# Minibinder edits against a SnoaL-like domain protein

The target is a SnoaL-like domain-containing protein from Actinomycetes.

Target sequence: MSTRTTRQTVEDFFSAFGAGDLDTVKNLFAPTIDFTVHGSSAVPWAGTRHTRDELDTFFPTFAALGPATEYTIHQIVVDGEHAVALGHNEFPVLATGKSFSNDFALHFTVQNGQITRYQMYEDTYAVDQAFTPTN

Starting binder sequence: SYREAVRRYADEMLRRADEMKGPRVEELLRRVREALEKGDEEAAALLSFLSILLVSPELRELFER

Predicted starting complex, target first:
């Protein structure tokens, strides 16, 4: 096999992501992708991206967050080209002073050692409320 | 202010991160310190990523692999 397995690709993603090594993270993706994180206009990373280069509009948005108070990956389930990372995270939002507590399932499709689909399934209500100012 | 909030967390995060070793940690810490001196939003993003490693044994294991 000339490339990494599905599991290795996802583990490399989290290793590079945790390191803030964004060039490595981007290079794990195919040039053309389906990359989606749902959320309201209050959530700075929400939306759909279709190219590797568009990821430059995603990763810097984490500047909106303060230090994580929890980040756990409970399980990575792999079936062929598909992987789902099941986890939980907790972050303060700097602008509002609120925090979110969020369970997530992150679905990857990996082909030839590159991520072609990235779909976040998470508690979008909790995240949206954390980004919404109190009156 | 936003910048004051980032600077307030920075010293604690950097101190806790010195228990992690290796060229990847040193590079991450170098980038954090550089961004803090420039006073830009990159520092906050990097501190958020660093904080994940400090609280997640699973990601720290992958990072140190």
């Amino acid at each position: 096999m000339s490339t990494r397995t599905t599991r290795q690709t996802v583990e490399d993603f989290f290793s590079a992501f945790g390191a803030g090594d964004l060039d490595t993270v981007k290079n794990l993706f195919a040039p053309t992708i389906d990359f989606t994180v749902h959320g309201s206009s209050a959530v700075p990373w929400a939306g759909t991206r279709h190219t590797r280069d568009e990821l430059d509009t995603f990763f810097p948005t984490f500047a909106a967050l303060g230090p994580a108070t929890e980040y756990t990956i409970h399980q990575i389930v792999v079936d062929g080209e598909h992987a789902v990372a099941l986890g939980h995270n907790e972050f303060p939002v700097l602008a509002t002073g609120k925090s979110f507590s969020n369970d997530f399932a992150l679905h990857f499709t990996v082909q030839n050692g590159q991520i072609t689909r990235y779909q976040m399934y998470e508690d979008t209500y909790a995240v949206d409320q954390a980004f919404t100012p109190t009156n | 202010s936003y910048r004051e909030a980032v600077r307030r967390y920075a010293d604690e995060m950097l101190r806790r991160a010195d228990e992690m070793k290796g060229p990847r940690v040193e590079e991450l810490l170098r980038r954090v310190r550089e961004a803090l001196e420039k006073g830009d939003e990159e520092a906050a993003a990097l501190l958020s990523f660093l904080s994940i490693l400090l609280v997640s044994p699973e990601l720290r294991e992958l990072f140190e692999r």

All effects here are computational: the structures are predicted, and each outcome comes from assessing the modelled interface, not from an assay.

## S to T at position 48

This edit in the binder's third helix is predicted to be helpful. T48 keeps the serine's hydrogen bonds to the backbone of target F62 and L65, and adds packing against both residues and target F91. Its extra methyl group probably fills nonpolar space while the hydroxyl stays in use. The variant becomes the running best.

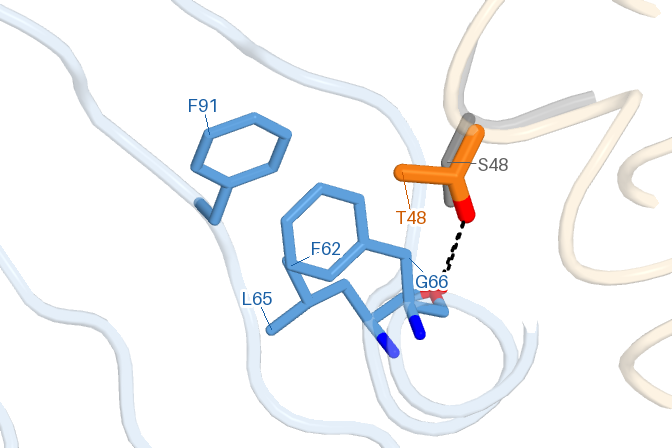
S to T at binder position 48 beside target F62, L65, G66 and F91, with the old side chain gray, the new one orange and target residues blue. Here and below, any dashes link polar atoms that lie close in one sampled model; the description keeps to bonds found in a majority of the models.

## E to Q at position 58, L to F at position 59, L to M at position 62

These fourth-helix edits are predicted to be harmless together. Binder Q58 gives up target T72 but hydrogen-bonds to the backbone of I73. Binder F59 additionally reaches target G18, while binder M62 trades target E11 for F14. The rearrangement brings no net gain, so the running best stands.

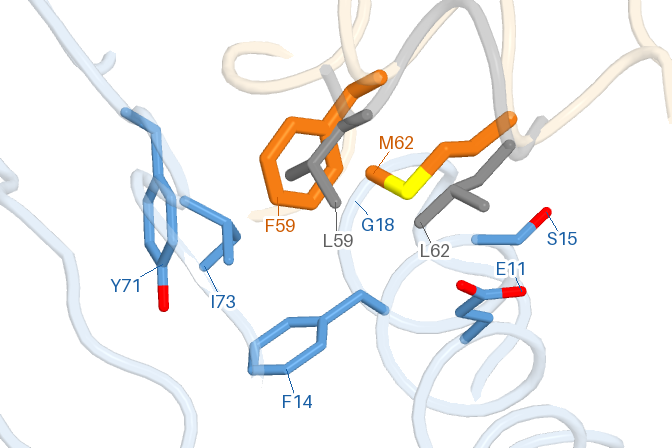
L to F at position 59 and L to M at position 62, with target E11, F14, S15, G18, Y71 and I73.

## R to F at position 31

The modelled interface deteriorates with this second-helix edit. Binder R31 hydrogen-bonds to the backbone of target G20, whereas F31 finds no lasting partner. A phenyl ring cannot donate that bond, which likely explains the loss. R31 stays.

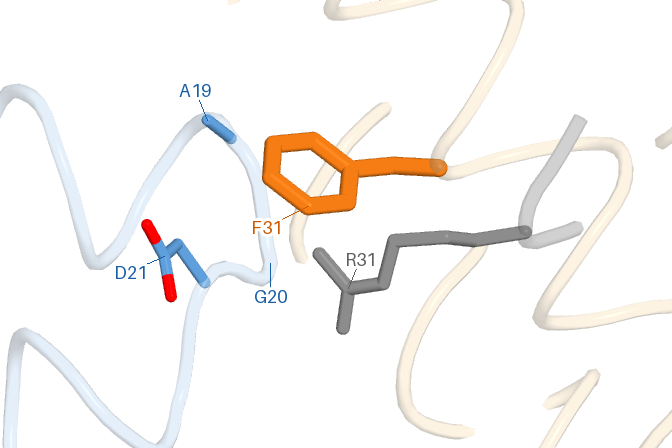
R to F at position 31, near target A19, G20 and D21.

## L to V at position 53

The variant is predicted to bind worse and is dropped. In the third helix, binder L53 only grazes target G18, and V53 actually makes firmer contact, so the contacts do not explain the result. Valine's lower helix propensity may contribute.

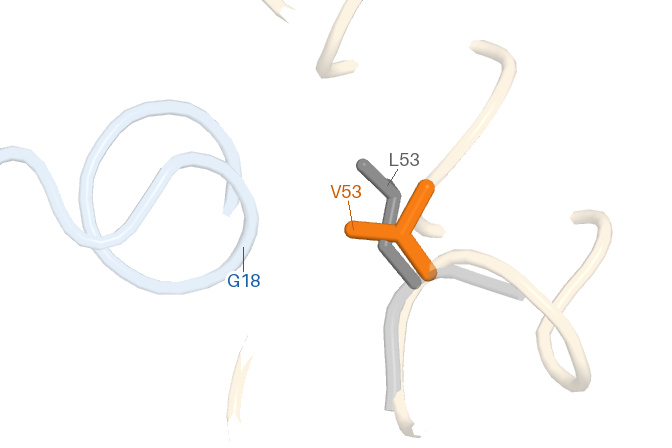
L to V at position 53, opposite target G18.

## F to W at position 49, L to I at position 59, F to V at position 63

This combination ranks level with the running best and is not kept. Binder W49 retains the phenylalanine's contacts with target F17, G20, L22, F59 and F62, adding G18 and a hydrogen bond to the F17 backbone. Binder I59 keeps the same partners, and V63 extends from target A19 to S15 and G18. However, binder T48 loses its packing against target F62 and L65, perhaps offsetting the gains.

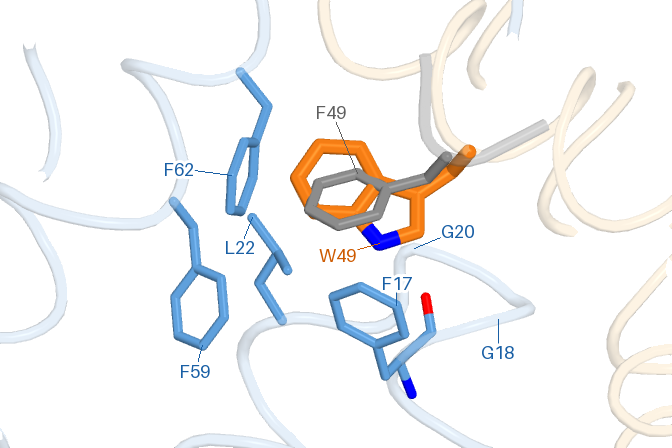
F to W at position 49, among target F17, G18, G20, L22, F59 and F62.

## I to W at position 52

This third-helix edit is predicted to be harmful. Binder I52 sits among the aromatic target residues F17, Y71 and F91. W52 also reaches target F62, but binder F49 loses target F59. The rigid indole may be too bulky here and disturb neighbouring packing. The edit is discarded.

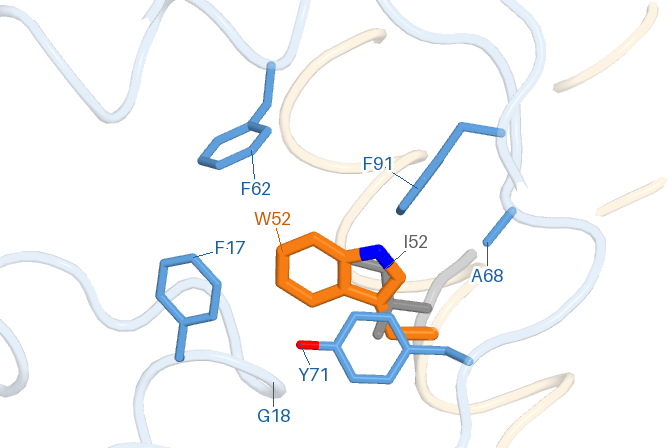
I to W at position 52, with target F17, G18, F62, A68, Y71 and F91.

## F to K at position 49, S to K at position 51, F to I at position 63

The variant ranks far worse and is dropped, with no reliable placement on the target. In the running best, binder F49 lies against a largely hydrophobic patch, S51 hydrogen-bonds to the backbone of target A68, and binder F63 touches target A19. Burying a charge at position 49 is a plausible cause, though no edit is isolated.

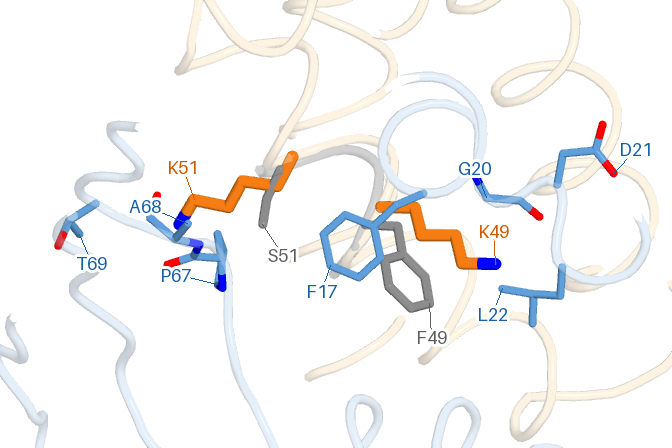
F to K at position 49 and S to K at position 51, laid onto the earlier pose, with target F17, G20, L22, P67 and A68.

## R to K at position 24

This second-helix edit is predicted to be harmless. Binder R24 hydrogen-bonds to target S15, while K24 makes no persistent contact. That bond therefore seems dispensable, at least when the positive charge remains. With nothing gained, R24 stays.

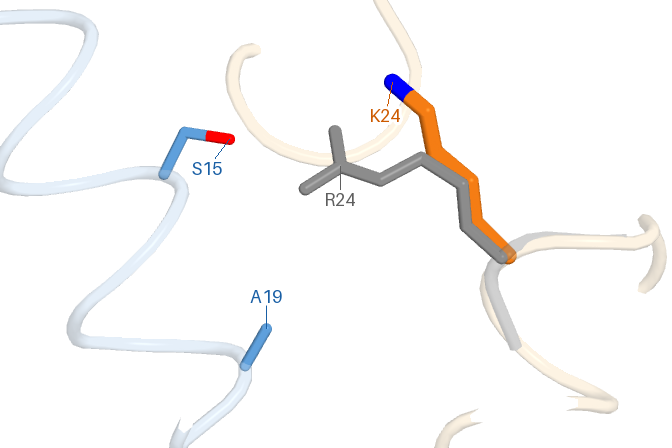
R to K at position 24, near target S15 and A19.

## T to E at position 48, I to W at position 52

The pair is predicted to bind worse and is not adopted. Binder E48 still touches target F62, L65 and F91 but loses the backbone hydrogen bonds, as expected when a carboxylate replaces a hydroxyl donor. Binder W52 again adds target F62. Since W52 ranks worse on its own, the glutamate's share of the loss is uncertain.

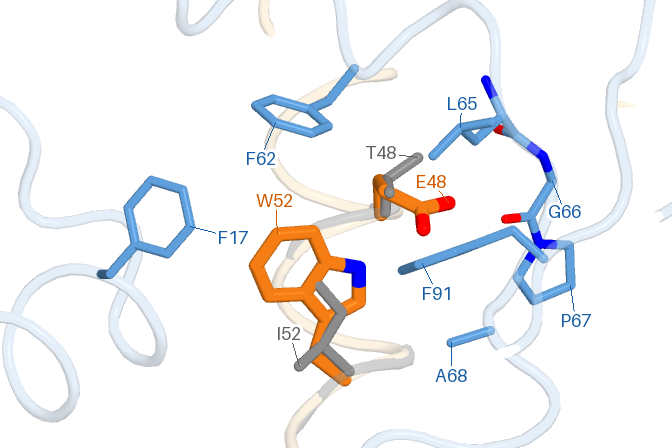
T to E at position 48 and I to W at position 52, with target F17, F62, L65, A68 and F91.

## Y to D at position 9, V to K at position 55, E to Y at position 58

The modelled interface improves, and all three edits enter the running best. Binder Y58 leaves target T72, keeps I73 and gains F14 and I76, a nonpolar surface suited to a ring. Binder K55 adds target T69 to A68 and E70; its charge may complement E70, though no salt bridge appears. In the first helix, binder D9 only brushes target P67, where the tyrosine lay against G66 and P67. Credit cannot be divided among the edits.

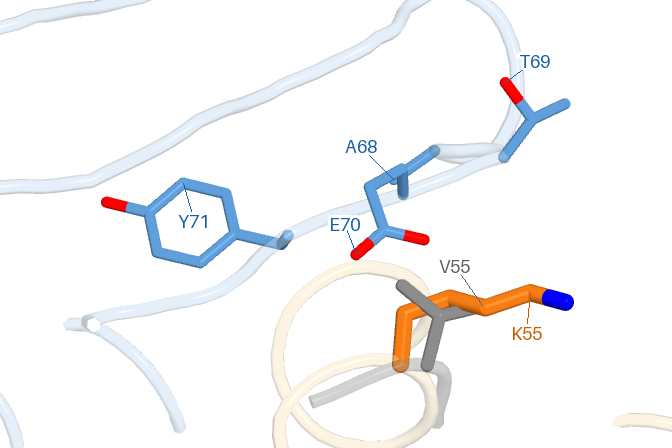
V to K at position 55, along target A68, T69, E70 and Y71.

## L to M at position 28, A to S at position 44, L to K at position 62

Together these edits are predicted to be very harmful, and none is kept. Binder M28 contacts target A19 more firmly, and S44 still touches target A63. Binder K62 forms a salt bridge with target E11 but loses the leucine's contact with S15. Elsewhere, binder T48 and I52 lose their packing against target F62, suggesting a wider shift.

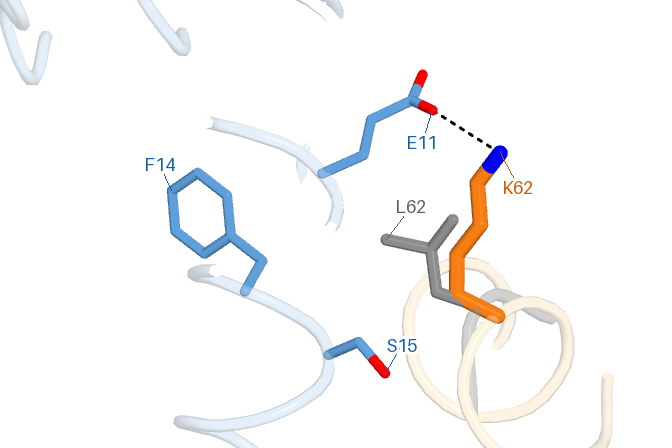
L to K at position 62, with target E11, F14 and S15.

## R to Y at position 24, K to L at position 55, Y to W at position 58

This variant ranks far worse, leaving the running best unchanged. Binder Y24 loses the hydrogen bond to target S15, L55 keeps the lysine's partners, and W58 adds target E11. These local changes look modest, but binder T48, F49 and I52 each lose packing against target F59 or F62. Which edit loosens the centre is unresolved.

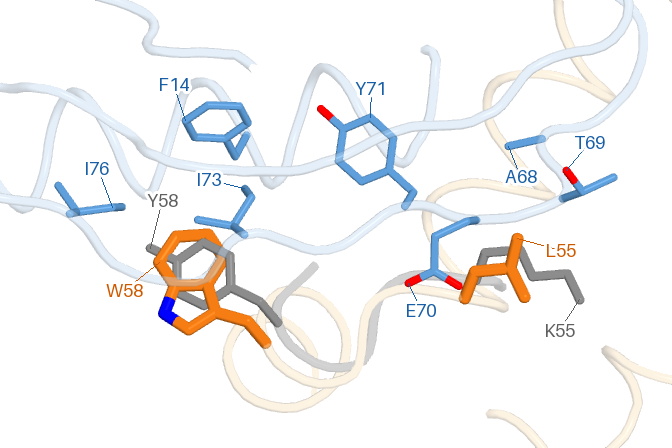
Y to W at position 58 and K to L at position 55, with target F14, A68, T69, E70, I73 and I76.

## R to F at position 24, L to Y at position 53

The pair is predicted to bind far worse and is set aside, with no dependable model of the complex. Binder F24 cannot reproduce the arginine's hydrogen bond to target S15. Binder Y53 puts a large ring where leucine meets target G18, possibly with too little room. Either edit could be responsible.

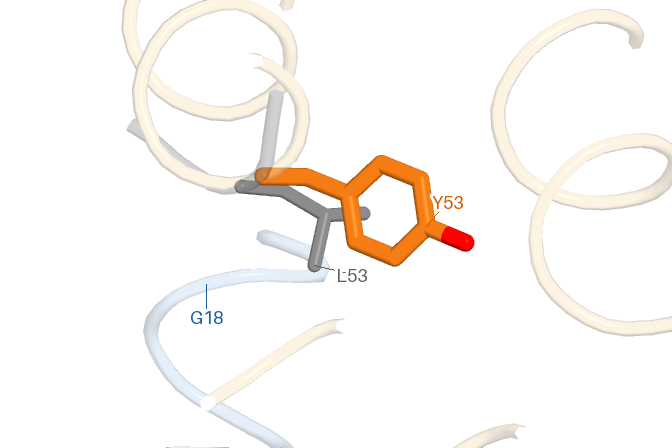
L to Y at position 53, facing target G18.

## L to M at position 53

The modelled interface deteriorates sharply, so L53 stays. Binder M53 still touches target G18, but binder R31 loses a hydrogen bond to the target A19 backbone, I52 loses target F62, and K55 loses target E70. Since valine also ranks worse, leucine's particular shape may help seat the helix against the target.

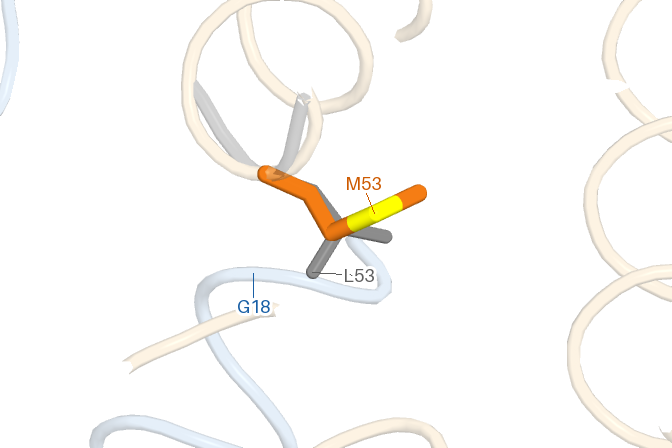
L to M at position 53, beside target G18.

## S to Y at position 56, Y to I at position 58

This variant ranks far worse and is discarded, its position on the target uncertain. Binder S56, in the loop before the fourth helix, normally rests against target Y71, where tyrosine may not fit. Isoleucine at position 58 also removes the ring that spans target F14, I73 and I76. The two effects cannot be separated.

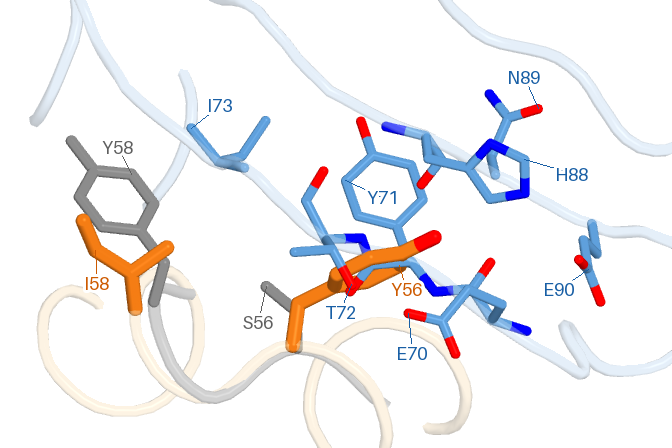
Y to I at position 58 and S to Y at position 56, laid onto the earlier pose, with target E70, Y71, T72 and I73.

## S to W at position 51

The edit is predicted to be very harmful, and no trustworthy binding arrangement emerges. Binder S51, in the third helix, nestles against target P67 and A68 and hydrogen-bonds to the A68 backbone. Such a close approach probably leaves no space for tryptophan. S51 is retained.

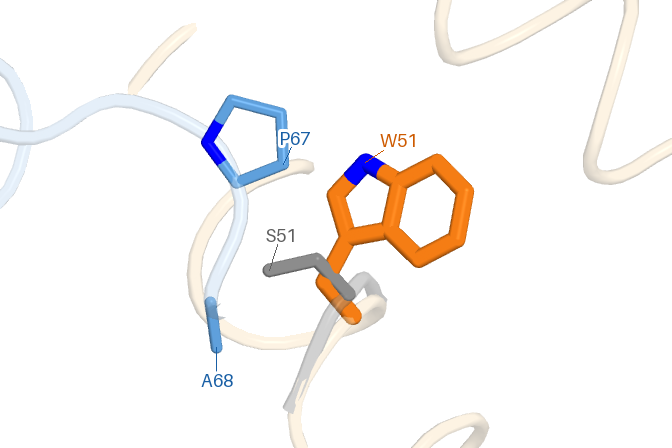
S to W at position 51, next to target P67 and A68.

## L to K at position 62

Alone, this edit is predicted to bind far worse and is dropped, showing that it could account for the earlier triple edit's decline. Binder K62 again gains a salt bridge to target E11 and loses S15, while binder L53 loses target G18. An exposed charge pair apparently cannot replace leucine's nonpolar contact with this target helix.

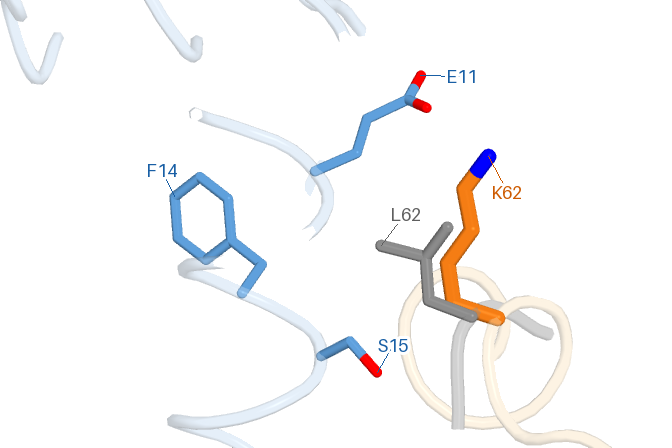
L to K at position 62, facing target E11, F14 and S15.

## A to L at position 17, I to M at position 52

The variant ranks better and becomes the running best. Binder M52 keeps the isoleucine's partners, target F17, F62, Y71 and F91, and its flexible chain may fit among these rings more comfortably. Binder position 17, in the first helix, has no lasting target contact before or after, so any effect is presumably indirect. Binder A45 gains target F62, and R24 adds a hydrogen bond to the target S15 backbone. Neither edit is tested alone.

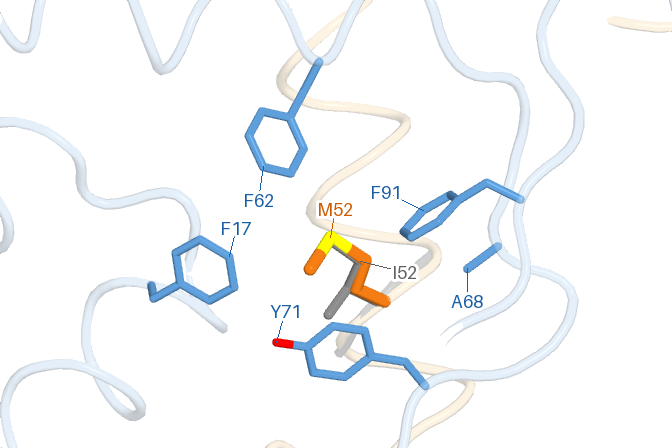
I to M at position 52, among target F17, F62, A68, Y71 and F91.

## The overall best design

The last variant ranks far better than the start and has a confidently predicted interface. It carries the new binder residues D9, L17, T48, M52, K55 and Y58.

Final sequence: SYREAVRRDADEMLRRLDEMKGPRVEELLRRVREALEKGDEEAAALLTFLSMLLKSPYLRELFER

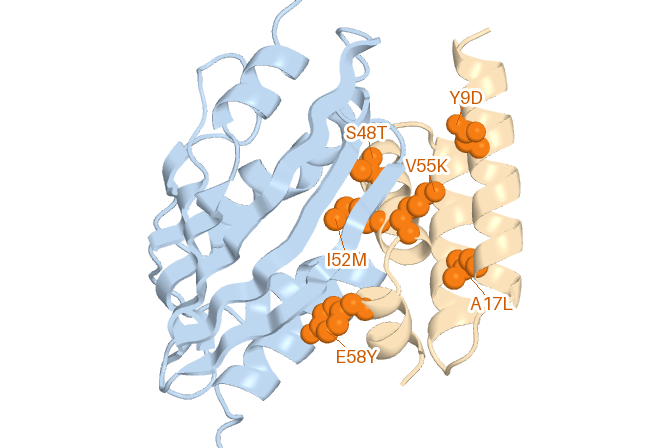
The final complex, with the target pale blue, the binder pale orange and side chains that differ from the start as orange spheres.

## What this target wants from a binder

The predictions favor a hydrophobic centre on the binder's third helix. Position 49 suits an aromatic side chain against target F17, L22, F59 and F62. Position 52 suits methionine or isoleucine among the target's rings, and position 53 prefers leucine opposite target G18.

Small hydroxyl side chains are favored where the binder approaches the target's backbone: T48 at target F62 and L65, S51 at target A68, and probably S56 at target Y71. Binder R31 supplies further backbone hydrogen bonds at target A19 and G20.

On the fourth helix, the predictions favor nonpolar residues at positions 59 and 62, against target F14 and its neighbours. Binder Y58 over target F14, I73 and I76 also looks suitable, as does K55, though their benefit is seen only in combination.

The single edits to avoid are phenylalanine at position 31, tryptophan at 51 or 52, valine or methionine at 53, and lysine at 62. Added contacts, even a salt bridge, often bring no predicted gain when packing elsewhere loosens.